# Design review: a minibinder against TsaE

The target was the tRNA threonylcarbamoyladenosine biosynthesis protein TsaE from Bacteroidota.

Target sequence: MVLKLTVARETELSMVARKVKAHFSGERIFLLFGAMGVGKTTFVKAMAEAMGVKDIVSSPTFSLVNQYDAPGEGAIFHFDLYRINKVEELLDIGYEEYLYSGNYCFIEWPEKMEGLLPESYVSVVITEQEGGERCFEVQQISSLSNPFLDT

Starting binder sequence: GIFFSKTEDGSLLAIKLLGEHLVLLLGNYDKKENKIVISAIYEITGEGSKLLYPDDEELTPKEALKIFKKYIKIVEEKIKNQ

Folding the sequences together gives this model.
């Protein structure tokens, strides 16, 4: 249900990526929560490398989304929502065509989506621990039931 | 408002965005027993994360929401005073 991994070094992210890919093999939409510089883009790079991507993976700046081709896995869409000011900007780029394409989607700064969050996704929460370690808490999330709905 | 997601298998995520401050709850909901175990509540900003609630006790959904709202309010007051 929840995969929790703590790593001391960036070099360990290939192991994290392999475990996440294997554990959530039926999932395609990954929402990445974490502070700037905590390792969100580096994690996307590790995931893409685990899928055979040879291209340089970097955070999109102008287009909000980059596409990478992964041999045998199809396309990977990498969103970085840091710079959006209004959620309507996602509608303007037609985000649903990427999100529901059946291809992998990795979304940095997904809290910017507000009410446009997908109903089902893998939540990747990255935090820095005392001493500089990174903790990855990864879980599949569905909005089928909400115990707080009455509030 | 508070944005919630949950699986049939009990994984629980709740978020509240307060400007640049994300208040995030991770937990597990046991639908059969109607109980929540909060694994963590974090405050996440562009500059870092802070663990606000590390407790692991079983709670009713009402109790868990009260705790989450408590930390949302603490973060709100922190922002207001800065």
């Amino acid at each position: 249900m929840v995969l929790k991994l703590t790593v001391a070094r960036e070099t360990e992210l290939s192991m994290v990526a392999r475990k996440v890919k294997a554990h959530f093999s039926g999932e395609r939409i990954f929402l990445l929560f974490g502070a700037m510089g905590v390792g969100k883009t580096t994690f996307v790079k590790a995931m893409a490398e685990a899928m055979g991507v040879k291209d340089i993976v970097s955070s999109p700046t102008f287009s909000l989304v980059n596409q990478y081709d992964a041999p045998g896995e199809g396309a990977i869409f990498h969103f970085d929502l840091y710079r959006i000011n209004k959620v309507e900007e996602l509608l303007d780029i037609g985000y649903e065509e990427y999100l529901y394409s059946g291809n992998y989607c990795f979304i940095e700064w997904p809290e910017k989506m507000e009410g446009l969050l997908p109903e089902s996704y893998v939540s990747v929460v990255i935090t820095e621990q005392e001493g500089g370690e990174r903790c990855f808490e990864v879980q599949q999330i569905s909005s089928l039931s909400n115990p707080f709905l009455d509030t | 408002g508070i944005f919630f997601s949950k699986t049939e298998d009990g994984s629980l995520l709740a978020i509240k965005l307060l400007g640049e401050h994300l208040v995030l709850l991770l937990g597990n909901y046991d639908k059969k027993e109607n109980k929540i175990v909060i694994s963590a509540i974090y405050e996440i900003t562009g500059e870092g994360s802070k663990l606000l609630y590390p407790d692991d006790e079983e709670l009713t959904p009402k109790e868990a929401l009260k705790i989450f709202k408590k930390y949302i309010k603490i973060v709100e007051e922190k922002i207001k005073n800065q």

All structures and outcomes here were computed, with effects on binding inferred from models of the complex rather than measured.

## 1. F3A and L17F

The F3A/L17F mutant scored far below the starting design, which remained the working design. Binder Phe3, on strand 1, had rested against target Glu114, and Leu17, on strand 2, against target Glu111. The mutant could not be placed reliably, leaving it unclear whether removing one ring or adding another was responsible.

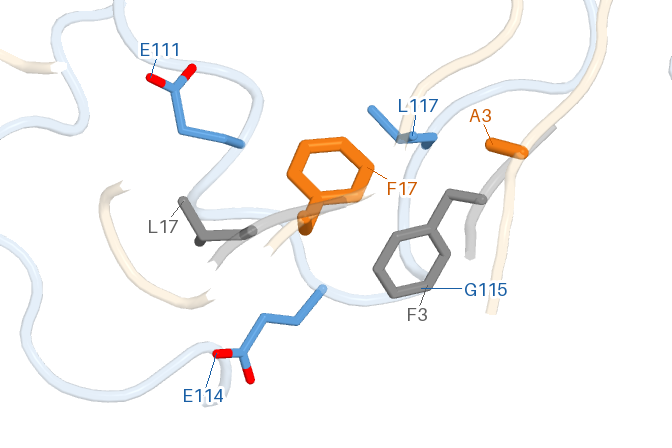
F3A and L17F near target Glu111 and Glu114, with old side chains gray, new ones orange and target residues blue. Each close-up shows one of several predicted models, with close polar atoms joined by dashes; the text goes by what most predictions agree on, which may be fewer bonds.

## 2. L17K and G46P

L17K with G46P brought a large predicted gain, and both were carried forward. In a binder loop, Pro46 kept glycine's backbone hydrogen bond with target Met36 and added packing against target Tyr82 and Trp109. Binder Lys17 still lay against target Glu111. Proline may have stiffened the loop while covering aromatic surface, and lysine may have suited its acidic neighbour, but their contributions were not separated.

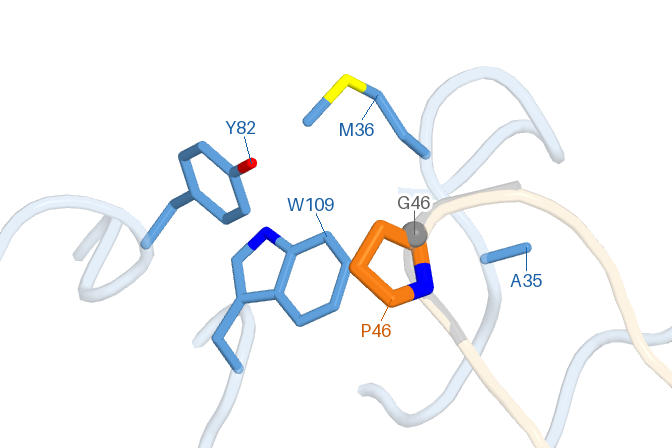
G46P beside target Ala35, Met36, Tyr82 and Trp109.

## 3. K6H and D9Q

With K6H and D9Q, the modelled interface deteriorated sharply, and neither was kept. On binder strand 1, Lys6 had hydrogen-bonded to target Ser145 and touched Pro147, whereas His6 only grazed target Val2 and His23. Binder loop position 9 stayed marginal. The binder shifted as a whole, losing contacts from Thr7 to target Ile141 and Leu13 to target Tyr121, and new contacts elsewhere apparently did not compensate.

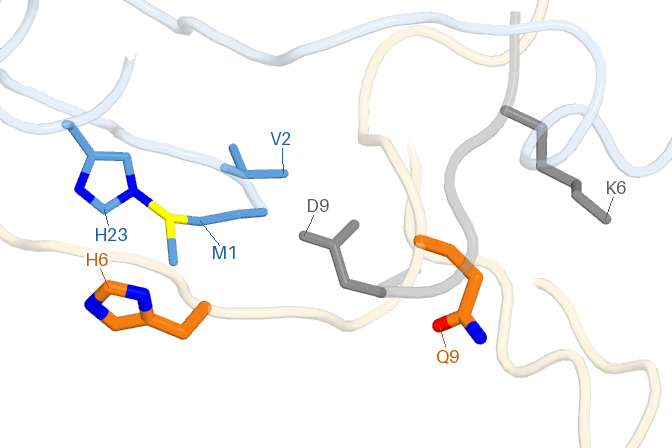
K6H and D9Q near target Met1, Val2 and His23, with the old binder laid onto the new pose.

## 4. L26F and A64T

The L26F/A64T mutant heavily underperformed the working design in silico. Binder Leu26, on strand 3, had covered target Val125 and Glu137, while Ala64, in the helix, met target Phe148. Either larger side chain could have crowded a close fit, though the mutant gave no dependable placement in which to check.

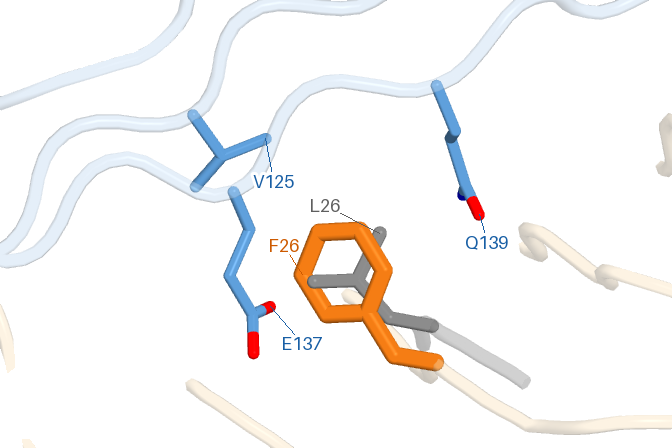
L26F with target Val125, Glu137 and Gln139.

## 5. F4Y and Y42M

Pairing F4Y with Y42M was expected to hurt, so the working design stood. Binder Tyr4 kept phenylalanine's contacts with target Asn146 and Phe148. On strand 4, Met42 still reached target Thr127 but had no hydroxyl to bond with Glu137. The binder also lost Leu12's backbone hydrogen bond to target Gln139 and some packing by Leu24 and Leu26, suggesting a looser fit across the sheet.

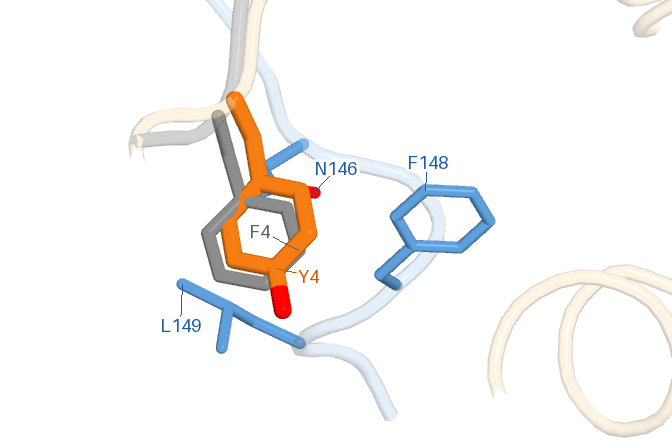
F4Y beside target Asn146, Phe148 and Leu149.

## 6. K6M and T7M

K6M and T7M, adjacent on strand 1, produced a large predicted loss and were dropped. Binder Met6 gave up lysine's hydrogen bond to target Ser145, although its backbone bonded to Ser142. Binder Met7 kept threonine's contacts with target Gln140 and Ile141 but lost the one with Ser142. Two long nonpolar side chains may have been a poor match for this largely polar edge.

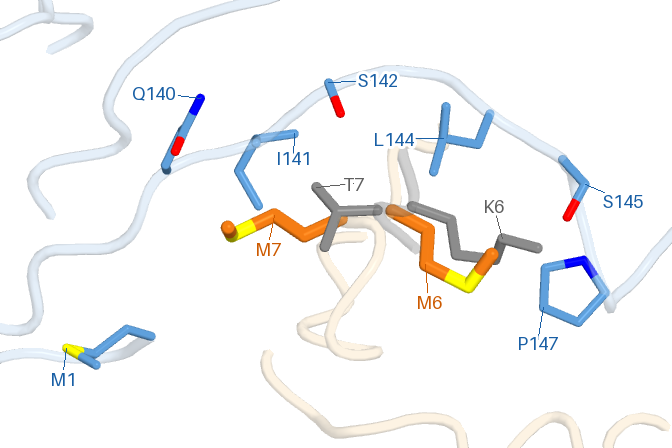
K6M and T7M alongside target Gln140, Ile141, Ser142 and Ser145.

## 7. L26F and E47N

The L26F/E47N mutant scored far below the working design. Binder Phe26 met target Val125 and Glu137 as leucine had, and loop residue 47 only brushed target Ala35 in either form. However, binder Ser11 and Leu12 lost contacts with target Gln139, and Leu13 with target Tyr121. Since both mutants containing L26F fared poorly, the ring plausibly disturbed the neighbouring strand, though it was never tested alone.

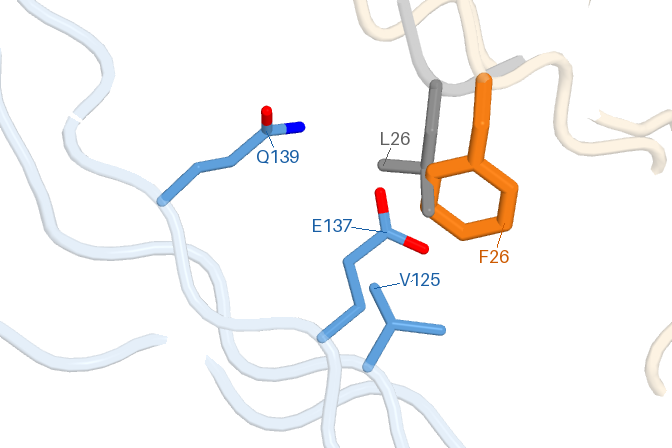
L26F among target Val125, Glu137 and Gln139.

## 8. F3Y and S11D

F3Y combined with S11D underperformed in silico and was set aside. The ring at binder position 3 moved from target Glu114 to Leu117. On strand 2, Asp11 preserved serine's hydrogen bond to the backbone of target Met1 and its contact with Gln139, while adding packing against Met1. These small changes did not explain the result.

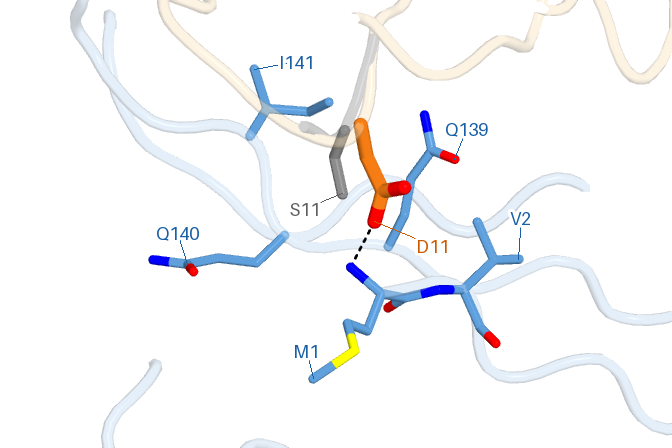
S11D near target Met1, Val2 and Gln139.

## 9. L26E and Y42R

Introducing L26E and Y42R led to a large predicted loss, and neither was retained. Binder Leu26 had lain against target Val125 and Glu137, and Tyr42 had hydrogen-bonded to the same glutamate. No trustworthy arrangement emerged for the mutant. A carboxylate between a valine and another acid would probably be unfavourable, but the arginine could also have contributed.

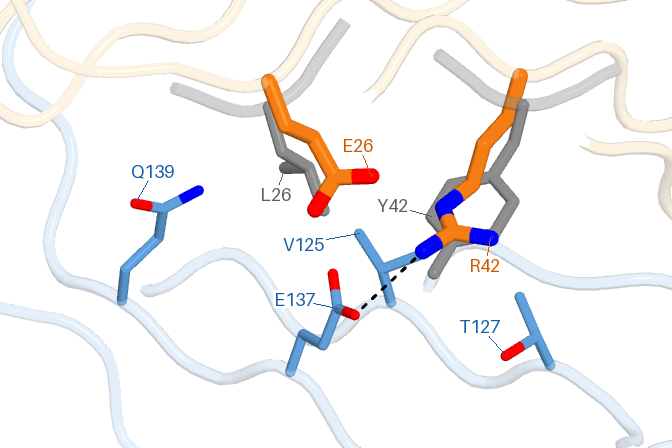
L26E and Y42R with target Val125, Thr127 and Glu137.

## 10. L24F and S49H

L24F together with S49H was expected to hurt badly, leaving the working design unchanged. Binder Leu24, on strand 3, had fitted against target Phe33 and Val125, and Ser49, on strand 5, against target Thr127. Both replacements added a ring where space may have been limited, but the modelled complex was too uncertain to confirm crowding.

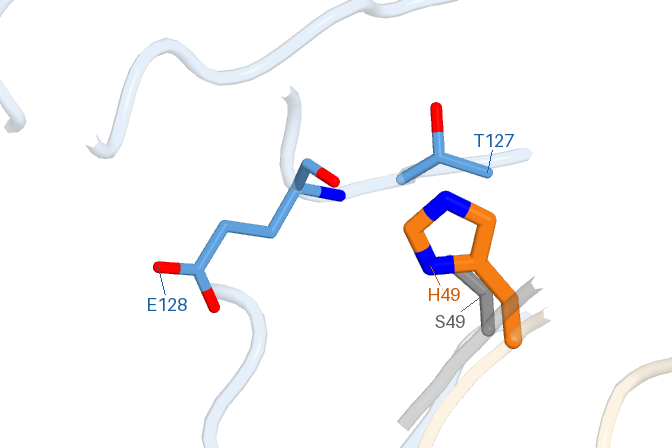
S49H beside target Thr127 and Glu128.

## 11. S5M and I15A

The S5M/I15A mutant scored below the working design. Binder Ser5 had touched target Ile141, and methionine extended that reach to Glu119, Tyr121 and Ser143. On binder strand 2, however, Ala15 lost isoleucine's contact with target Phe33, and Leu13 parted from target Tyr121. The wider reach at the edge apparently did not repay the lost hydrophobic packing.

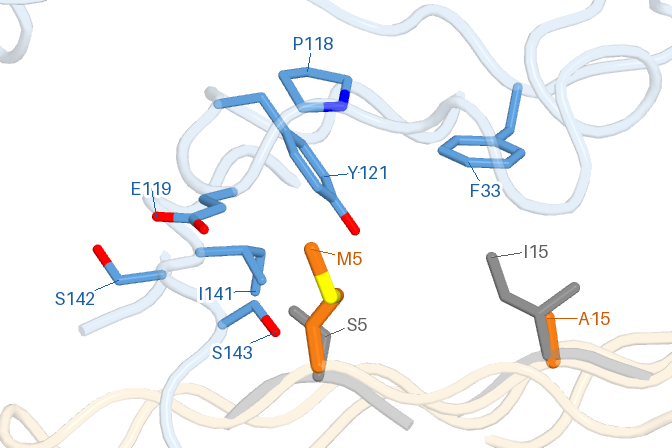
S5M and I15A with target Phe33, Glu119, Tyr121, Ile141 and Ser143.

## 12. Y42I and E47M

The modelled interface deteriorated with Y42I and E47M, so both were dropped. Binder Ile42 kept the contact with target Thr127 but lost the hydrogen bond to Glu137, while binder Met47 scarcely reached target Ala35. As with Y42M, the missing hydroxyl was a plausible cause, although neither mutant isolated it.

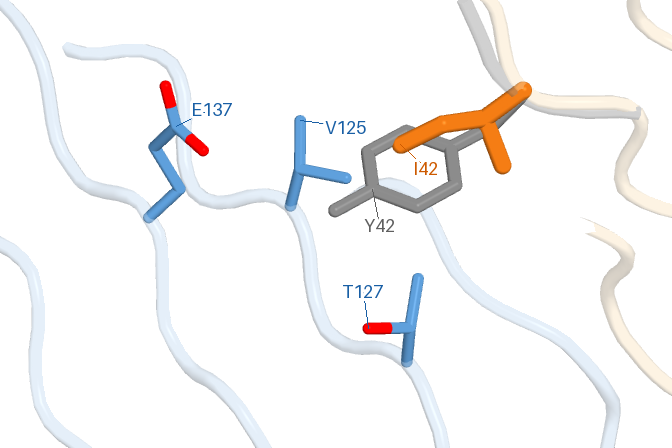
Y42I near target Val125, Thr127 and Glu137.

## 13. F4A and T7S

The F4A/T7S mutant outperformed the working design in silico and replaced it. Binder Ala4 let go of target Asn146 but still touched Phe148. Binder Ser7 gained a hydrogen bond to the backbone of target Gln140, and the unchanged Ser5 gained one to target Ser143. Smaller side chains may have let strand 1 settle more comfortably, outweighing contacts lost at binder Ser49 and Pro61.

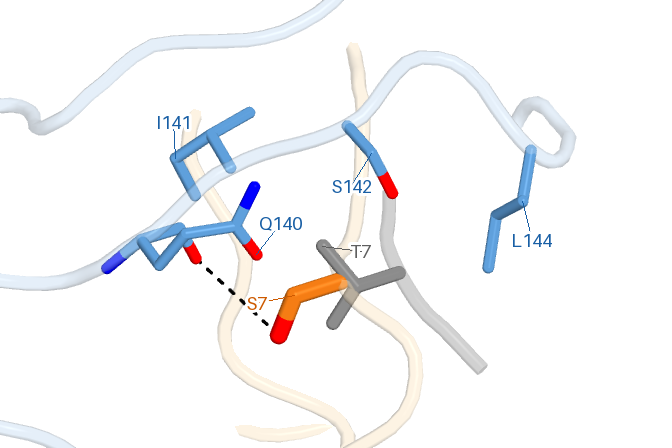
T7S alongside target Gln140, Ile141 and Ser142.

## 14. L25M and I36V

L25M with I36V scored about level with the working design and was not adopted. On binder strand 3, Met25 packed against target Phe148, which leucine had only skimmed, while the shorter Val36 on strand 4 withdrew from that ring. The two changes may have offset each other. Several strand 1 hydrogen bonds also disappeared without an evident net cost.

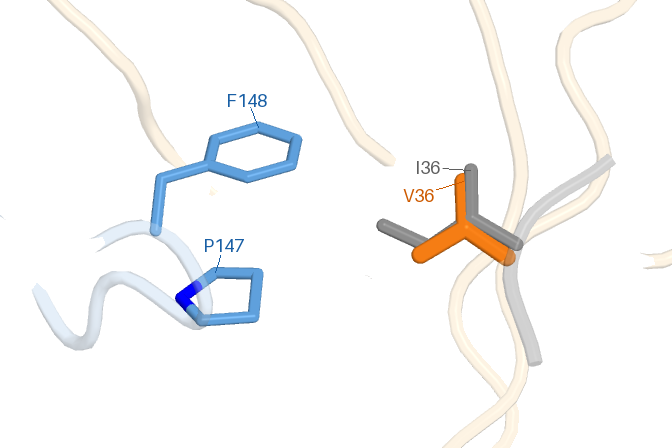
I36V beside target Pro147 and Phe148.

## 15. A14E and I36V

A14E and I36V made little predicted difference, and the working design stood. On binder strand 2, Glu14 kept alanine's contact with target Phe148 and added a hydrogen bond to Asn146. Binder Val36 and Ala4 both lost contact with that phenylalanine, and Ser5 lost its bond to target Ser143, perhaps cancelling any benefit.

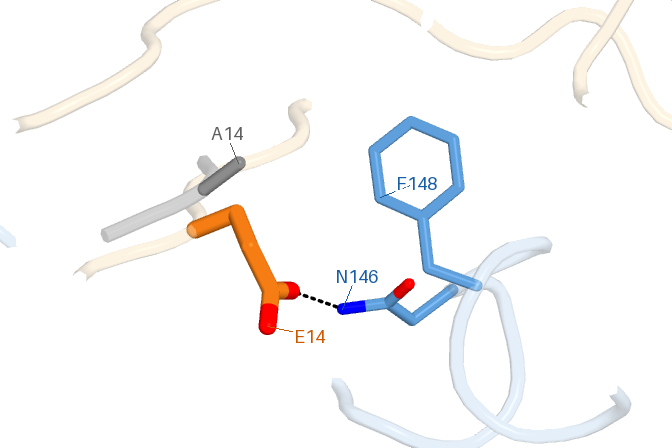
A14E with target Asn146 and Phe148.

## 16. S5L and S7Q

S5L and S7Q gave a predicted loss and were discarded. The two binder serines had hydrogen-bonded to target Ser143 and the Gln140 backbone, but neither replacement held a consistent contact. Between them, binder Lys6 lost its bonds to target Ser142 and Ser145. The added bulk seemed to keep strand 1 away from the target.

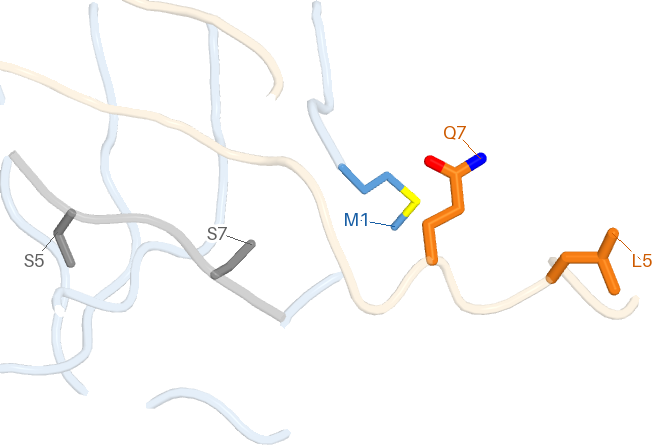
S5L and S7Q with target Met1, the old binder laid onto the new pose.

## 17. S5G and K6A

The S5G/K6A mutant scored above the working design, and both mutations were kept. Binder Gly5 lost serine's hydrogen bond to target Ser143 and made only glancing contacts. Binder Ala6 retained the backbone pairing with target Ser142 and replaced lysine's bond to Ser145 with one between the two backbones. Trimming the side chains plausibly favoured main-chain pairing, even though binder Ser7 lost its hold on target Gln140.

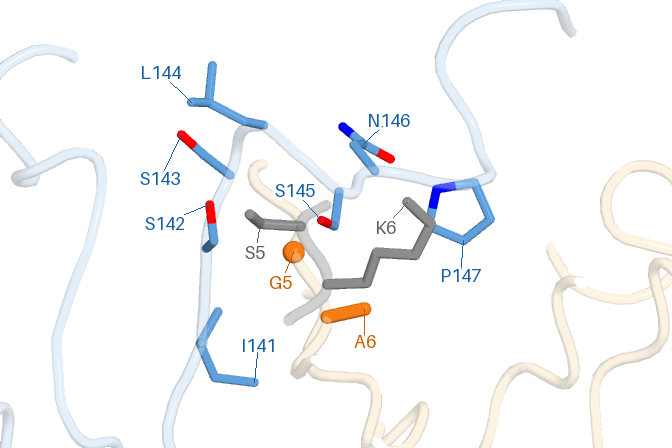
S5G and K6A alongside target Ser142, Ser143 and Ser145.

## What the predictions favoured

The best design was mutant 17, which carried F4A, S5G, K6A, T7S, L17K and G46P. It scored far above the start, and its interface was modelled with confidence.

Final binder sequence: GIFAGASEDGSLLAIKKLGEHLVLLLGNYDKKENKIVISAIYEITPEGSKLLYPDDEELTPKEALKIFKKYIKIVEEKIKNQ

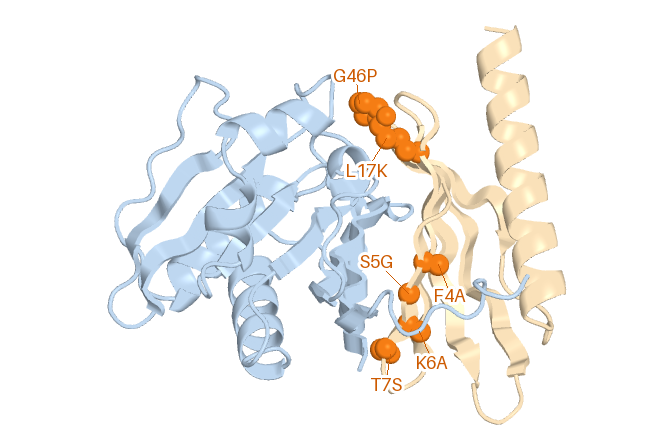
The final complex, with the target pale blue, the binder pale orange and side chains that differ from the start as orange spheres.

Because mutations came in pairs, preferences at single positions remained inferences. The predictions favoured small residues at binder positions 4 to 7, where the backbone paired with target Ser142 and Ser145. They also favoured proline at binder position 46, against target Met36, Tyr82 and Trp109, together with lysine at 17, which formed a salt bridge with target Glu114 in the final model.

Binder Leu13, Ile15, Leu22, Leu24 and Leu26 supplied an aliphatic centre over target Phe33, Tyr121, Val125 and Ile141. Binder Ala4, Leu12, Tyr29, Ile36, Pro61, Ala64 and Leu65 surrounded target Pro147 and Phe148, a patch that tolerated changes at binder positions 14, 25 and 36 without gain. Every mutant that replaced binder Phe3 or Tyr42 scored lower, so both were best retained. The predictions argued against bulk at binder positions 5 to 7, aromatic rings at 24 or 26, an acid at 26, and shortening Ile15.